Q: The target is a bacterial methylated-DNA-[protein]-cysteine S-methyltransferase DNA binding domain-containing protein.

Target sequence: MNPQHAAFIAIVRTIPPGWVMSYGQVARAAGLPRHARRVGVALKQLPEGEEAPWWRVVSGEGRISARGLDGSDDLQRVLLQHEGVQFSAEGRIDLRRFAWG

Starting minibinder: RIVTLDEMDAFGMKIEDRYREKFGGEDEDLADDVEGVLIDVSEIFPLNEKNEVELEDGKAVFLEQAERVKDHPELYELFMETLREFVAQ

Backbone model:
Amino acid sequence: MNPQHAAFIAIVRTIPPGWVMSYGQVARAAGLPRHARRVGVALKQLPEGEEAPWWRVVSGEGRISARGLDGSDDLQRVLLQHEGVQFSAEGRIDLRRFAWG
Amino acid sequence: RIVTLDEMDAFGMKIEDRYREKFGGEDEDLADDVEGVLIDVSEIFPLNEKNEVELEDGKAVFLEQAERVKDHPELYELFMETLREFVAQ
């Protein structure tokens, strides 16, 4: 895993259940504030045997990925709801309530 | 031609810069909104293990991404302008 991706994953591992971070928050915390798109790639490329709570990372609008990492947008929603995260009728998470950090 | 992760990232950053220059100035909430839309657009890039994709293979993804920004007319215009420049290189 390259050092940049490792930094992103390390930050994602700090997110407790019931909380989320945006891709932008993860990038900023890693010292790469303009590179939120790289966070998504790092999560998709997590090496086998590595675990991180990828489902706790959402867009800056509070949306989960419409396409998911293998058609897994329903899984991400279920995992977050199980942890107590609430979605609006439009499918958005209120980051003022649920954003970690 | 080969599109790399760095070029994809730069593509998104260029749209952000253009949007801020035209509409946003220094508003942090605006930057997060644009970032959120552009993140969604980039998640379906079919990058290989070297974080690369052939431009010709990526064009369908670019068009699909354009659909995601249609609800943001000003961002859509900037996306399409930047995409046309990117493809012409």
């Amino acid at each position: 895993m390259n050092p940049q991706h490792a930094a992103f994953i390390a930050i994602v591992r700090t997110i407790p259940p019931g909380w989320v971070m945006s891709y932008g928050q993860v990038a900023r915390a890693a010292g790469l504030p303009r590179h939120a798109r790289r966070v998504g790639v790092a999560l998709k490329q997590l090496p086998e045997g590595e675990e991180a709570p990828w489902w706790r990372v959402v867009s800056g609008e509070g949306r989960i990925s419409a396409r998911g990492l293998d058609g897994s947008d329903d899984l991400q929603r279920v995992l977050l709801q199980h942890e107590g995260v609430q979605f609006s009728a439009e499918g958005r998470i209120d980051l003022r309530r649920f954003a970690w950090g | 031609r080969i599109v790399t992760l760095d070029e994809m990232d730069a593509f998104g950053m260029k749209i952000e810069d253009r949007y801020r220059e035209k509409f946003g100035g220094e508003d942090e909430d605006l930057a997060d909104d644009v970032e959120g839309v552009l993140i969604d657009v980039s998640e379906i890039f079919p990058l290989n293990e070297k974080n690369e994709v052939e431009l010709e293979d990526g064009k369908a993804v670019f068009l699909e991404q354009a659909e995601r920004v249609k609800d943001h007319p000003e961002l859509y215009e900037l996306f399409m302008e930047t995409l046309r420049e990117f493809v012409a290189q």

A: Every structure and outcome here comes from computational prediction, with nothing measured in a lab.

Q: The binder's D17, in helix 1, forms a salt bridge with the target's R34. What does D17E do?

A: It ranks worse than the starting design, which remains the parent, the best design so far. The variant cannot be placed reliably on the target. Since the charge is unchanged, glutamate's extra length may suit this site less well.

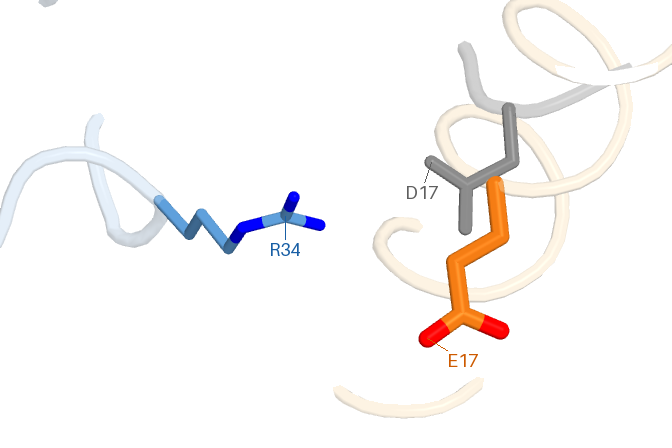
D17E beside target R34, with the old side chain gray, the new one orange and the target residue blue. Each close-up shows one of several predicted models, with close polar atoms joined by dashes; only those that persist from model to model count as bonds in the text.

Q: Next door, binder E16 pairs with target R34 and R37. What about E16D?

A: This is a poorer predicted binder than the parent. Its position on the target is uncertain, but aspartate may be too short to reach the arginines.

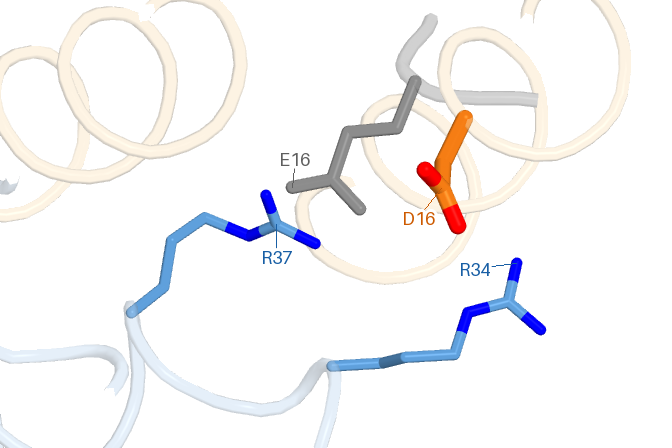
E16D with target R34 and R37.

Q: F45, in a binder loop, has no consistent target contact. How does F45L fare?

A: It ranks better and becomes the parent. The binder shifts, and L45 makes a backbone hydrogen bond to target K44. Binder D32 also comes to rest against target E61, and binder E43 against target G40. The smaller side chain probably helps indirectly, by letting the loop settle differently.

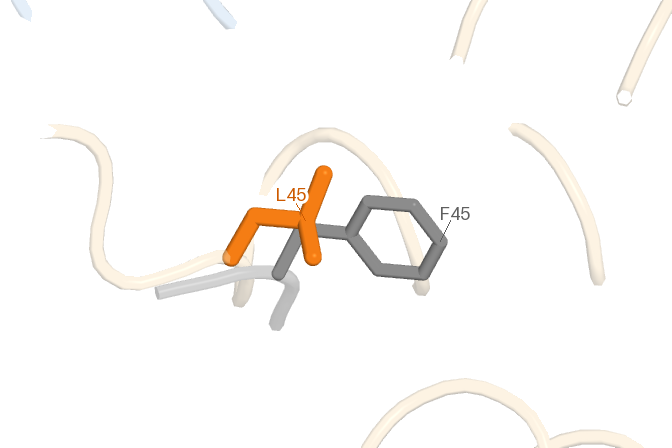
F45L, with no target residue near enough to draw.

Q: Binder D9, in helix 1, hydrogen-bonds to target H35, forms salt bridges with R37 and R38, and lies against R38. What happens with D9Y?

A: The variant ranks worse, and no dependable binding arrangement emerges. A bulky, neutral ring is probably a poor substitute for a small acid between two arginines.

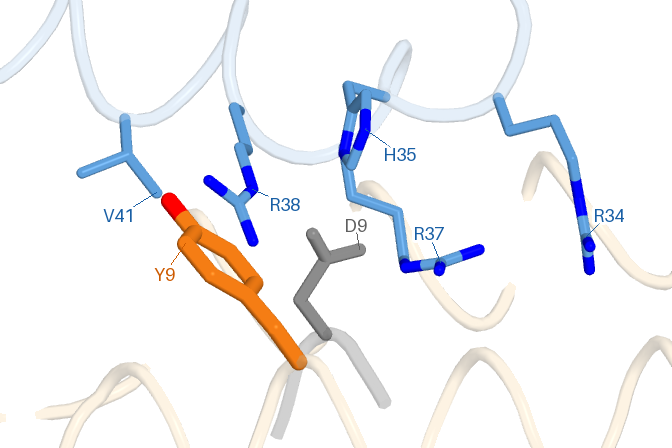
D9Y among target R34, H35, R37, R38 and V41.

Q: In helix 2, binder D32 rests against target E61. What does D32T change?

A: The ranking hardly moves, so the parent keeps D32. Threonine touches target G60 and E61, and binder E43 gains contact with target R67. Extra contacts need not make a better design.

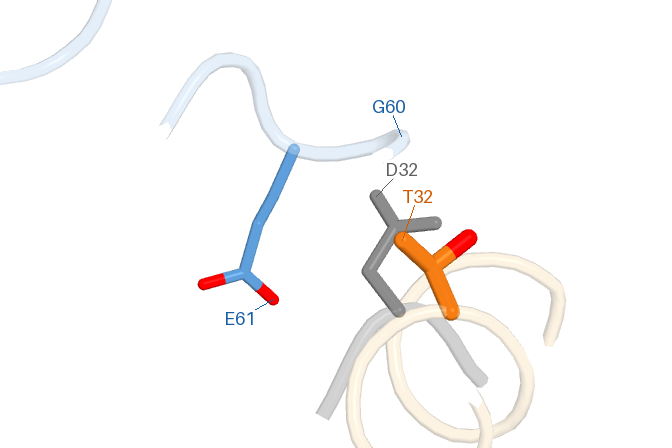
D32T with target G60 and E61.

Q: Binder I39, also in helix 2, nestles against target Y23, A36 and R37. And I39L?

A: It ranks worse. Leucine touches the same three residues, while binder E43 loses target G40 and binder E64 gains packing against target R67. These contacts don't clearly explain the drop, though isoleucine's branching may fit better.

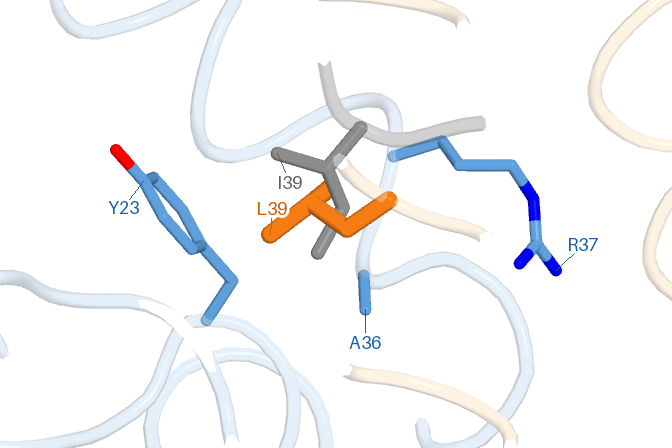
I39L against target Y23, A36 and R37.

Q: Back at binder D17, the partner of target R34, what does D17G do?

A: It gives a far poorer predicted binder, with no trustworthy placement. Glycine cannot form the salt bridge and may also loosen helix 1.

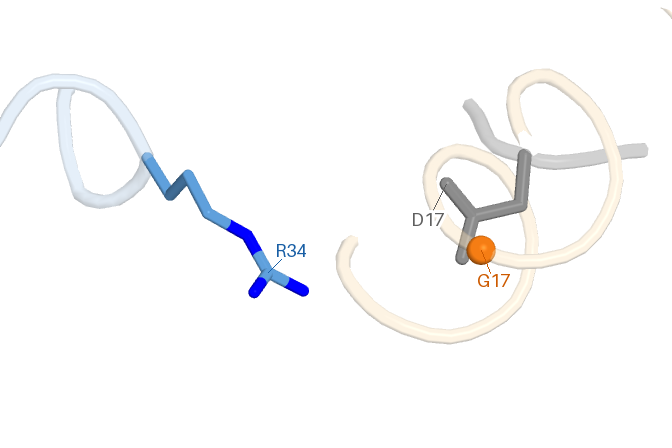
D17G near target R34.

Q: Binder L45 has its backbone hydrogen bond to target K44. How about L45A?

A: That ranks worse, and the modelled complex is uncertain. Alanine offers the same backbone groups, so leucine's bulk may help hold the loop in position.

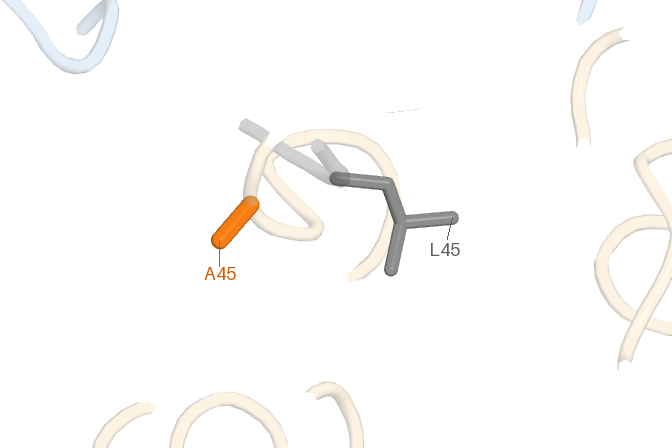
L45A overlaid on the parent's pose, with no target residue near enough to draw.

Q: Binder G12, in helix 1, only grazes target R37. What comes of G12E?

A: It is a poorer predicted binder. E12 does lie against R37 and form a salt bridge, but the three contacts that came with F45L disappear. Binder R68 pairs with target E61 while also nearing the like-charged target R63. Making room for glutamate seems to disturb the wider interface.

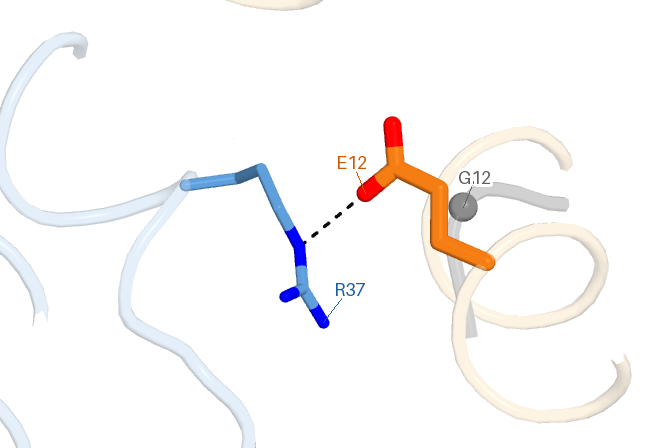
G12E beside target R37.

Q: What if binder D9, with its links to target H35, R37 and R38, takes the edit D9F?

A: The result ranks worse. F9 lies against target R37, R38 and V41, with a backbone hydrogen bond to R37, but both salt bridges and the H35 bond are gone. Binder M13 and E16 lose their bonds to target R34, and binder S42 loses target R37. As with tyrosine, a ring apparently cannot replace the charge.

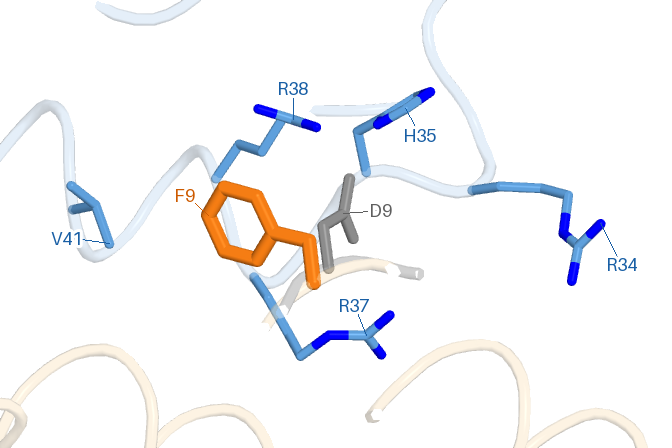
D9F among target R34, H35, R37, R38 and V41.

Q: How does D17L compare, at the binder's salt bridge to target R34?

A: It ranks far worse than the parent, with no reliable docking. Leucine favors helices, so lost charge is the likelier cause it shares with glycine. That fits the smaller penalty for glutamate, which stays acidic.

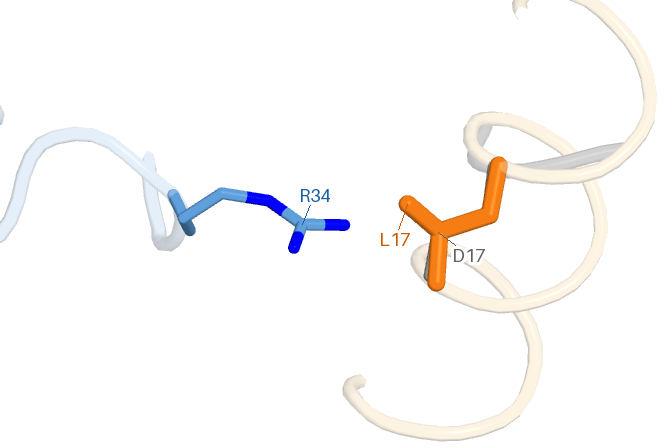
D17L overlaid on the parent's pose, with target R34.

Q: And L45K, where the binder loop makes its backbone bond to target K44?

A: This variant is a far poorer predicted binder, and its contacts are unresolved. Lysine may be repelled by K44. Among phenylalanine, alanine, lysine and leucine, the medium-sized hydrophobic residue does best.

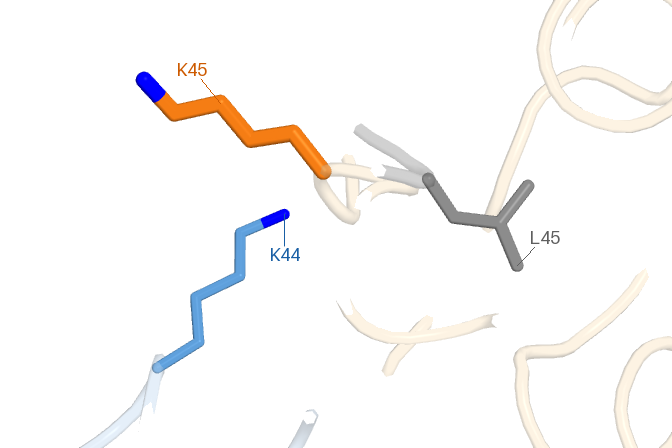
L45K overlaid on the parent's pose, with target K44.

Q: Binder E43, in helix 2, hydrogen-bonds to target Y23 and S65, touches Y23 and G40, and has a backbone bond to K44. What does E43I do?

A: It ranks far better, making F45L/E43I the parent. Isoleucine keeps the Y23 and G40 packing and the K44 bond. The hydrogen bonds to Y23 and S65 go, as do the bonds from binder M13 and E16 to target R34. A tyrosine ring and a glycine probably make a surface better suited to a hydrophobic group than to a charge, which is costly to bury.

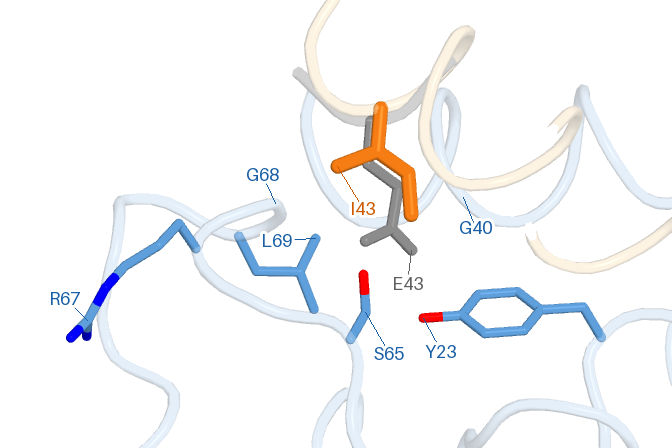
E43I with target Y23, G40, S65, R67, G68 and L69.

Q: Binder D33, in helix 2, sits near the like-charged target E61. What about D33K?

A: It is a better predicted binder, and the parent becomes D33K/E43I/F45L. Lysine lies against E61 with no modelled salt bridge, so relief of repulsion is a plausible reason.

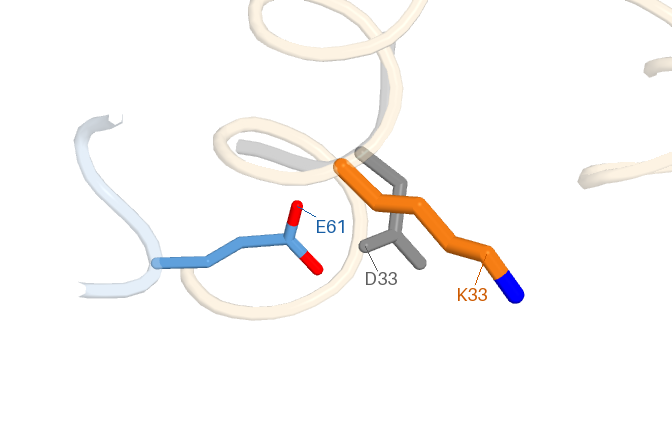
D33K beside target E61.

Q: Binder L38, in the same helix, leans on target R37. How does L38W fare?

A: It ranks far worse. Tryptophan only brushes R37, and binder I39 loses that contact too, although binder D9 gains packing there and M13 regains its backbone bond to target R34. The large ring probably disrupts the fit of helix 2.

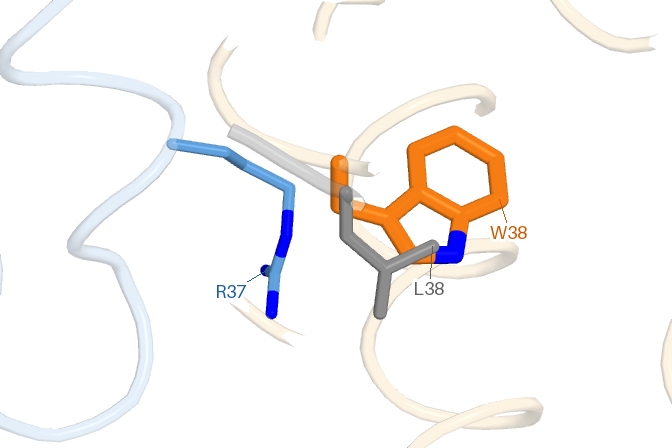
L38W near target R37.

Q: Binder S42 also touches target R37. What does S42A do?

A: It ranks about level with the parent and is not carried forward. Alanine keeps the contact, suggesting that the hydroxyl contributes little.

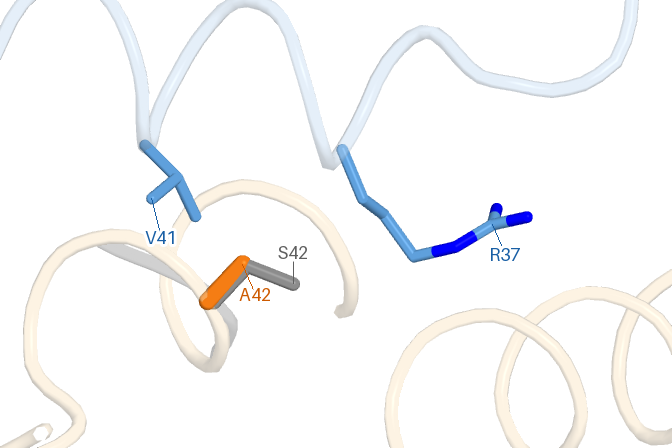
S42A with target R37 and V41.

Q: Binder D40, in helix 2, makes only glancing contact with target S65. And D40N?

A: That variant ranks worse. Asparagine touches S65 just as lightly, while binder M13 regains its bond to target R34 and binder E35 meets target A36. The contacts leave this drop unexplained.

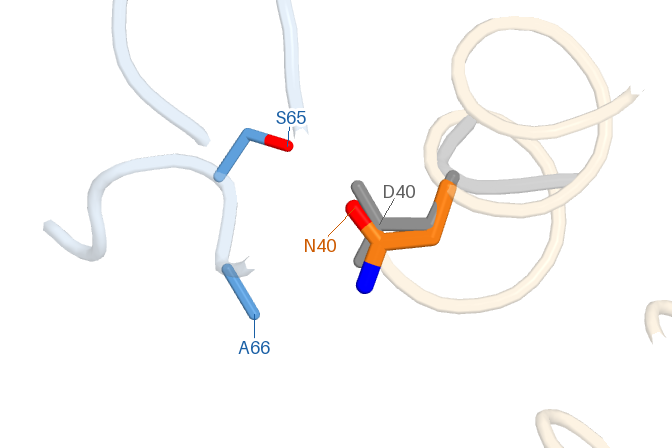
D40N with target S65 and A66.

Q: Which design ranks best overall?

A: D33K/E43I/F45L, a far better predicted binder than the start, with a confidently modelled interface.

Its sequence: RIVTLDEMDAFGMKIEDRYREKFGGEDEDLADKVEGVLIDVSIILPLNEKNEVELEDGKAVFLEQAERVKDHPELYELFMETLREFVAQ

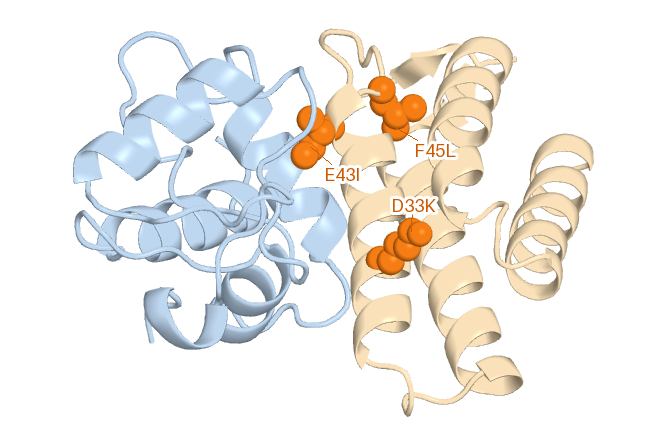
The final complex, with the target pale blue, the binder pale orange and the side chains that differ from the start as orange spheres.

Q: What does this target want from a binder?

A: The predictions favor acids on helix 1 facing the target's arginines: binder D9 at R37 and R38, E16 at R37, and D17 at R34. Length appears to matter too, with glutamate preferred at 16 and aspartate at 17.

On helix 2 they favor branched hydrophobic side chains, with binder L38, I39 and I43 covering target Y23, A36, R37 and G40. They also prefer lysine at binder position 33, opposite target E61, aspartate at 40, and leucine at 45, by target K44. Binder positions 32 and 42 tolerate the small substitutions tried.

They disfavor rings at binder positions 9, 38 and 45, neutral residues at 17, glutamate at 12 or 43, leucine at 39, and alanine or lysine at 45.